Mutating a minibinder against an ArsR/SmtB family regulator

The target was a metalloregulator ArsR/SmtB family transcription factor from Aggregatilinea, possibly a single domain of the full protein.

Target sequence: MPTTPLTLSDPHPASAARRTSCSSRDTTLHLTADEADRFAALSKTLGHPVRVQIVDLLSRYGGDVCVCDIERHFDLTQPTISHHLKVLREAGLIDAEQRGLWIYYQLRPGTLDGLRDWLDHLK

Starting design, a 63-residue minibinder: NLEGMSLAELYELALEASSDLFYRIVSAIDSGASPEEIERLREERRKTQEEFARLIEEAEAAQ

Predicted starting complex, target first:
């Protein structure tokens, strides 16, 4: 079930546009609202140690990892695993492939690139 | 083919056999084994999983 959508009320004060007098340089470059929403959602998704560990496992062995492997590796019950995988999948971080009775997972490439690049800028 | 096994016993054997092969694949990847050796292990796992899936389906149908 989806949580409440991100409804960031952005009560930015009405600052005079003329306060930034340099018209030939846009030095106020910053995250767009969409980027901030995306990075916040990804950060929330990764805000659980089990999900961090699942992402790390899939980064190393994706395509060879089924749900049974996750259960045994982390000593987690199937309902707990299903919950975390659902959260990761709905955030667009992982893809599932069913092979008979087994479901395999892998990371979706590129989905964390923007967050990684932004975090590097914060150093 | 294991006659007389319960459905629960078949699931447990399937998990054990698949997990053994998973860790063999992990070990091969981590040690830098050839792509051919890794694919051989993947094929062995696939065949094992398919065989247990068939046995489980047959046991469910007999219920």
């Amino acid at each position: 079930m989806p949580t409440t959508p991100l409804t960031l009320s952005d009560p930015h004060p009405a600052s005079a546009a003329r306060r930034t007098s340099c018209s030939s340089r846009d030095t106020t470059l910053h995250l767009t609202a969409d980027e901030a929403d995306r990075f916040a959602a990804l950060s929330k998704t990764l805000g659980h140690p089990v999900r961090v560990q699942i992402v790390d496992l899939l980064s190393r062995y994706g395509g060879d990892v089924c749900v049974c492997d996750i259960e045994r590796h982390f000593d987690l019950t199937q309902p707990t695993i299903s919950h975390h995988l659902k959260v990761l999948r709905e955030a667009g971080l992982i893809d599932a492939e069913q092979r008979g009775l087994w479901i395999y997972y892998q990371l979706r490439p590129g989905t964390l690139d923007g967050l990684r690049d932004w975090l590097d800028h914060l150093k | 083919n294991l006659e007389g096994m319960s459905l629960a016993e078949l699931y447990e054997l399937a998990l054990e056999a698949s997990s053994d092969l998973f860790y063999r694949i992990v070990s091969a990847i981590d040690s830098g084994a050839s792509p051919e050796e890794i694919e051989r292990l993947r094929e062995e796992r696939r065949k094992t999983q398919e065989e247990f899936a068939r046995l489980i389906e047959e046991a469910e149908a007999a219920q």

The site on the target took in helical residues L57, Y61, C68, D69 and R72, strand residues R99, W102 and Y104, and loop residues D64, V65, C66, G100 and L101. The binder faced it with two helices. Nothing was measured, and every structure and outcome here came from a structure prediction model.

Trial 1. The R45->I variant received the verdict of a severely impaired binder in the prediction. In the starting design, R45 on binder helix 2 had hydrogen-bonded to the backbone of target D64 and formed a salt bridge with target D69. Isoleucine's short, uncharged side chain can do neither, which probably explains why the variant could not be placed reliably on the target.

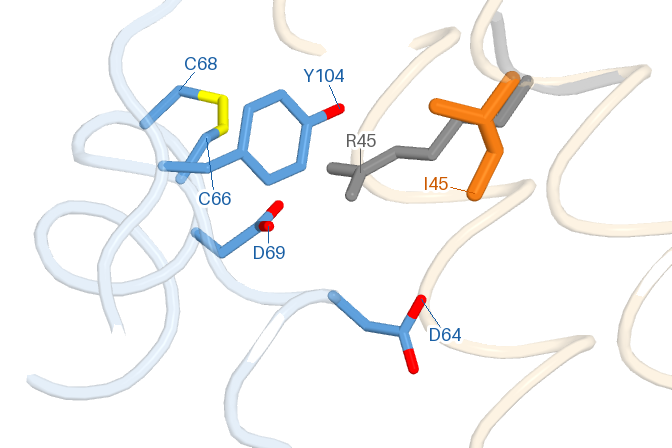
R45->I overlaid on the earlier design's pose near target D64 and D69, with the old side chain gray, the new one orange and target residues blue. Only one of the repeated predictions is pictured each time, with dashes for its possible hydrogen bonds; the discussion ignores those that don't recur across predictions.

Trial 2. The S19->H variant looked like a better binder in the model than the starting design. S19, on binder helix 1, had hydrogen-bonded to target R72 and rested against it. Histidine hydrogen-bonded to target D69 instead and lay against both D69 and R72, while binder E12 gained a salt bridge to R72. The larger polar ring seemed to span this charged patch better than serine. S19->H was carried forward.

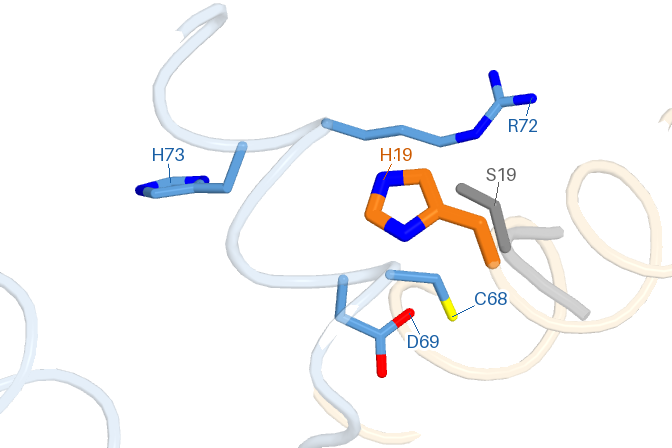
S19->H beside target C68, D69, R72 and H73.

Trial 3. The I29->L variant's predicted binding fell far short of the best design so far. I29, on helix 1, had packed against target Y61, but with leucine the model found no dependable binding mode. The two residues match in size and differ in branching, so the fit against the ring may depend on shape, though the contacts alone did not explain so large a drop.

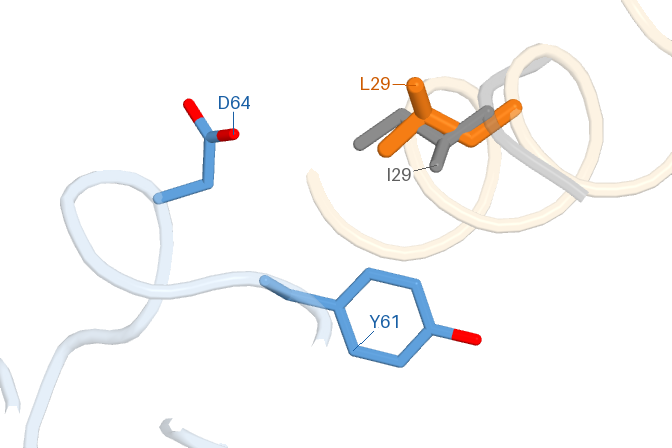
I29->L overlaid on the earlier design's pose, with target Y61 and D64.

Trial 4. In the Q49->M variant, the binder's computed hold on the target was much weaker. Q49, on helix 2, had touched target W102 and Y104 and hydrogen-bonded to Y104. Methionine kept only W102, and a new contact between binder I56 and W102 did not compensate. The glutamine amide, well suited to a tyrosine hydroxyl, was the likely missing piece.

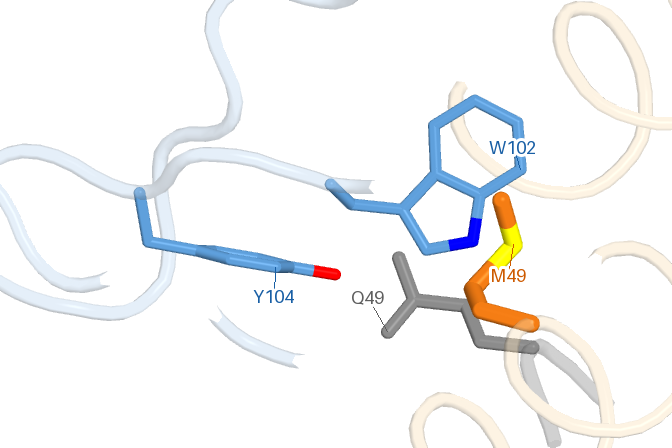
Q49->M beside target W102 and Y104.

Trial 5. For E16->K, the predicted verdict was a binder roughly equivalent to the best design so far. E16, on helix 1, had only grazed target R72, and lysine made no lasting contact. The position was apparently peripheral enough to tolerate a charge reversal. The mutation was not kept.

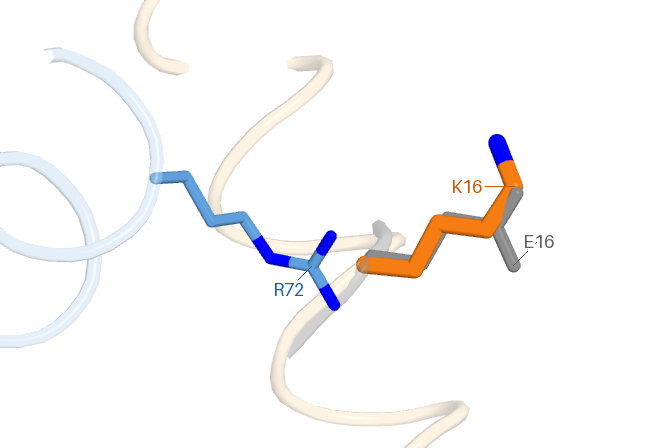
E16->K near target R72.

Trial 6. The variant combining A14->K, I29->D and A53->F looked like a far worse binder in the model than the best design so far. On helix 1, A14 had brushed target W102 and I29 had lain against Y61; on helix 2, A53 had met target L101. No trustworthy complex emerged. Charge beside the Y61 ring or added bulk near L101 and W102 could have been responsible, but the effects could not be separated.

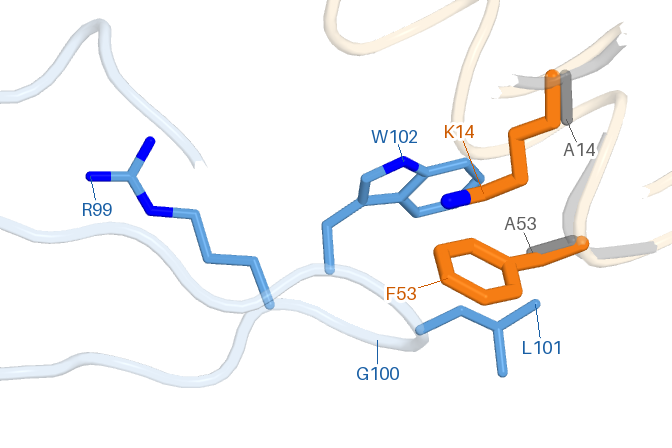
A53->F and A14->K overlaid on the earlier design's pose, with target R99, G100, L101 and W102.

Trial 7. The F22->R variant's modelled binding underperformed the best design so far by a wide margin. F22, on helix 1, had sat against target D64, V65 and D69. Arginine might seem a natural partner for those aspartates, yet the variant's placement was uncertain. The broad, nonpolar ring probably covered this surface in a way a flexible charged chain could not.

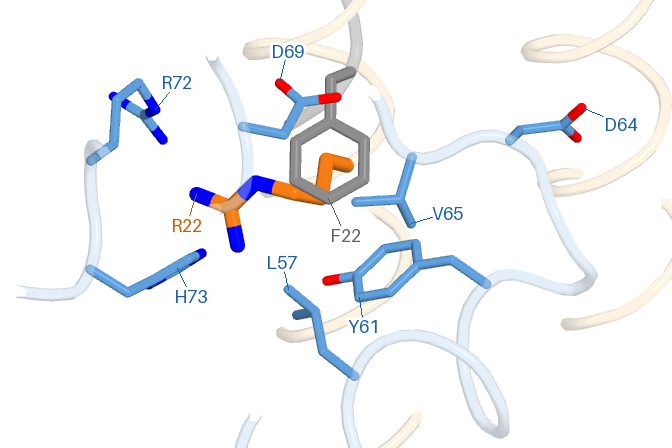
F22->R among target Y61, D64, V65, D69 and R72.

Trial 8. With A14->P, the binder's expected hold on the target was much weaker. A14 had made only marginal contact with target W102, so losing it hardly accounted for the absence of a convincing pose. Proline lacks the backbone NH that a helix needs, and it more likely distorted helix 1.

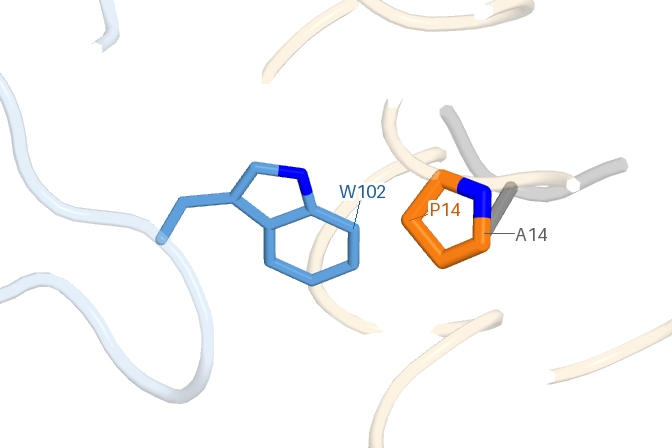
A14->P overlaid on the earlier design's pose, next to target W102.

Trial 9. The computed verdict on R45->W was a heavily impaired binder. Tryptophan replaced the arginine that had tied helix 2 to target D69 and the D64 backbone, and the model could not settle on a complex. With isoleucine and a large aromatic both faring badly, the position seemed to need arginine's charge and hydrogen bonding more than bulk.

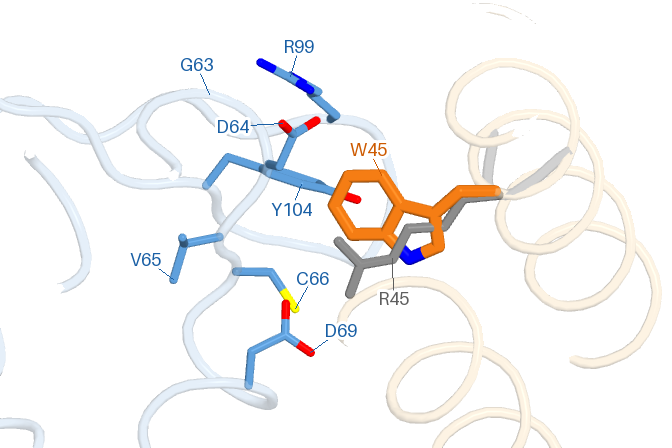
R45->W overlaid on the earlier design's pose, with target D64, C66, D69 and Y104.

Trial 10. The variant carrying H19->Y, F22->K and I29->W was predicted to be a far worse binder than the best design so far. These helix 1 mutations replaced the histidine at target D69 and R72, the ring over D64, V65 and D69, and the isoleucine at Y61. No reliable pose remained. Positions 22 and 29 had already been sensitive to single mutations, so little could be concluded about tyrosine at 19.

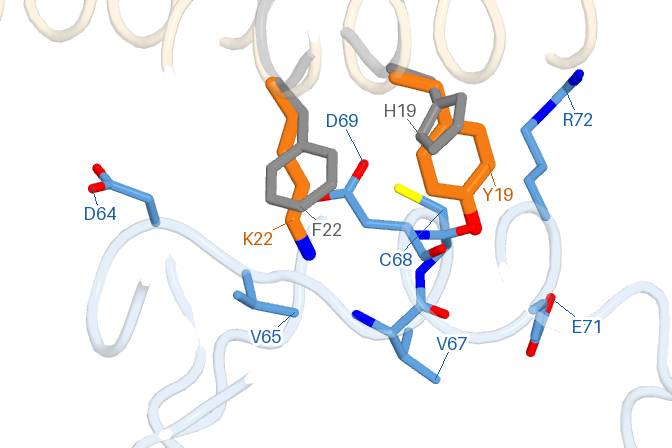
F22->K and H19->Y overlaid on the earlier design's pose, with target D64, V65, D69 and R72.

Trial 11. The D30->T variant's predicted binding lagged far behind the best design so far. D30, on helix 1, had leaned on target Y61 and hydrogen-bonded to it; with threonine, the binder's position was left in doubt. A carboxylate is a good acceptor for a tyrosine hydroxyl, and neutral, beta-branched threonine may have been unable to reproduce that bond.

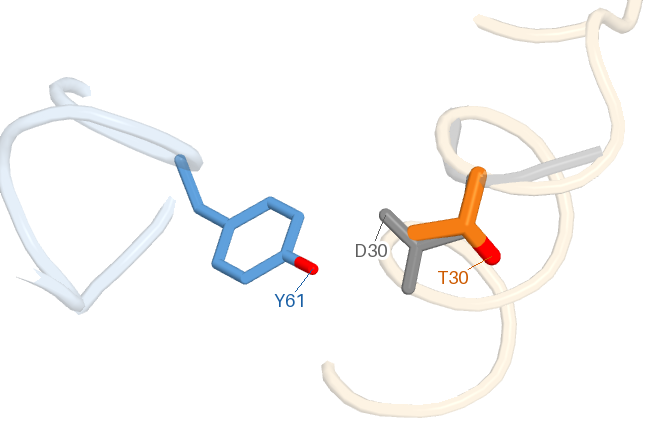
D30->T overlaid on the earlier design's pose, next to target Y61.

Trial 12. With L15->M, V26->H and R42->K together, the binder's modelled hold was much weaker. On helix 1, L15 had contacted target C68 and V26 had contacted Y61, while R42 on helix 2 had lain along target D64 in a salt bridge. The variant gave no credible complex. Histidine may have crowded Y61, or lysine may have paired less well with D64, but no mutation was isolated.

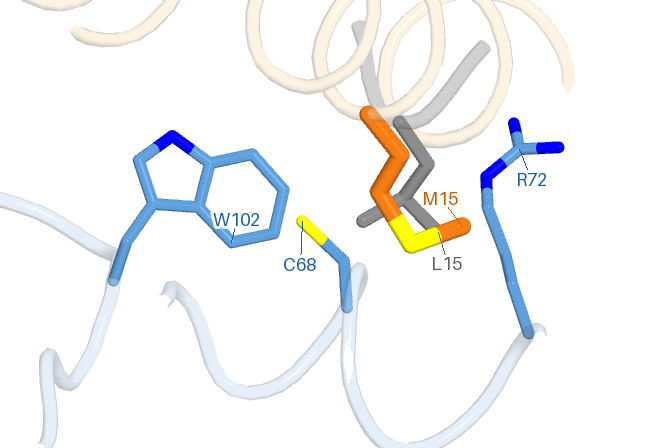
L15->M near target C68, R72 and W102.

Trial 13. The F22->I variant drew a predicted verdict of a badly impaired binder. Isoleucine kept the position nonpolar but removed the ring that had covered target D64, V65 and D69, and the binder again had no well-defined placement. Together with the arginine result, this suggested that the size and flatness of phenylalanine mattered, beyond its hydrophobicity.

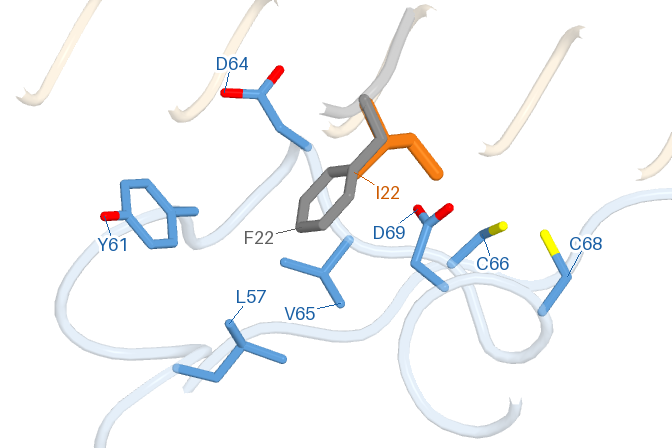
F22->I overlaid on the earlier design's pose, with target Y61, D64, V65 and D69.

Trial 14. The Y23->L variant looked like a better binder in the model than the best design so far. Y23, on helix 1, had hydrogen-bonded to target H73, whereas leucine made no persistent contact. Elsewhere, binder S18 came to rest against target W102. Leucine favors helices and may have helped helix 1 settle, but the contacts did not clearly explain the gain. Y23->L was carried forward alongside S19->H.

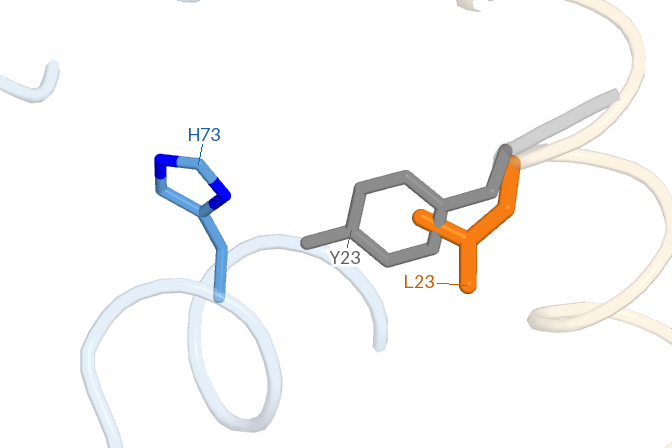
Y23->L near target H73.

Trial 15. The variant with L15->Q, E51->F and A53->D outperformed the best design so far in predicted binding. On helix 1, L15 had by now been touching target C68 and W102, and glutamine kept only C68. Position 51, on helix 2, stayed clear of the target before and after. D53 retained alanine's contact with target L101 and added a hydrogen bond to W102, whose indole NH suits a carboxylate. That bond was a plausible contributor, although no single mutation could be credited. All three were carried forward.

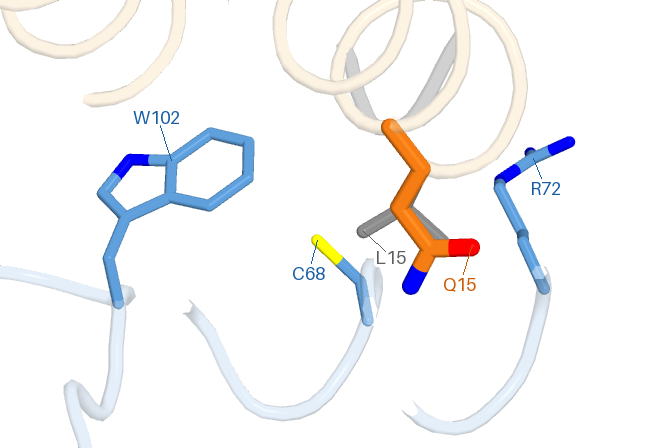
L15->Q beside target C68, R72 and W102.

Trial 16. In the Q15->M variant, the binder's computed hold was essentially unchanged. Methionine met target C68 just as glutamine had, suggesting that this contact accepted either a polar or a nonpolar chain of similar length. It also made L15->M a less likely cause of the drop in trial 12, though the background differed. Q15 was retained.

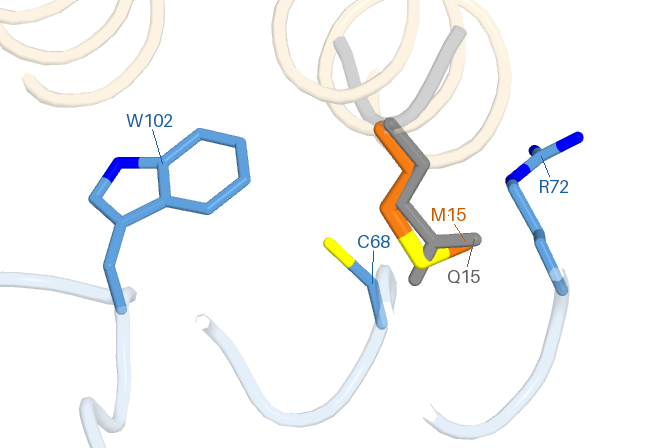
Q15->M beside target C68, R72 and W102.

The best design overall came from trial 15 and carried L15->Q, S19->H, Y23->L, E51->F and A53->D. It was predicted to be a far better binder than the start, with a confidently modelled interface.

Final design: NLEGMSLAELYELAQEASHDLFLRIVSAIDSGASPEEIERLREERRKTQEFFDRLIEEAEAAQ

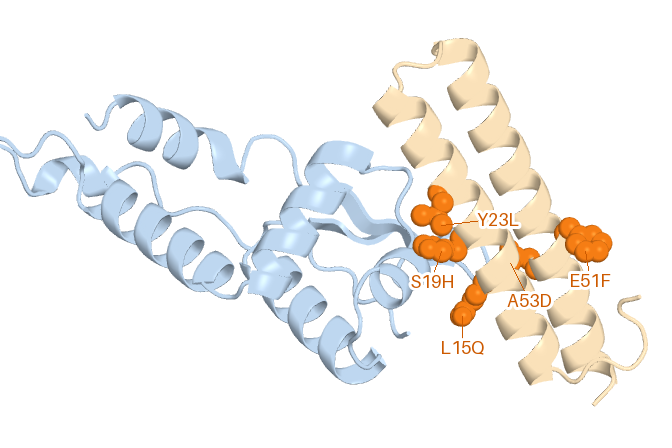
The whole final complex, with the target pale blue, the binder pale orange and side chains that differ from the start as orange spheres.

For this target, the predictions favored a binder that met the acidic patch at D64 and D69 with a phenylalanine ring at position 22 and arginine at 45, and with histidine at 19 spanning D69 and R72. Against target Y61 they favored isoleucine at 29 and aspartate at 30, and against W102 and Y104, a hydrogen-bonding glutamine at 49. Binder V26, R42 and D53 also made contacts in the final model, but their positions were never tested alone. Positions 15 and 16 had some latitude, and the hydrogen bond from 23 to target H73 was dispensable. The predictions argued against proline within helix 1, nonpolar replacements at 45 or 49, giving up the ring at 22, and even modest changes at 29 or 30.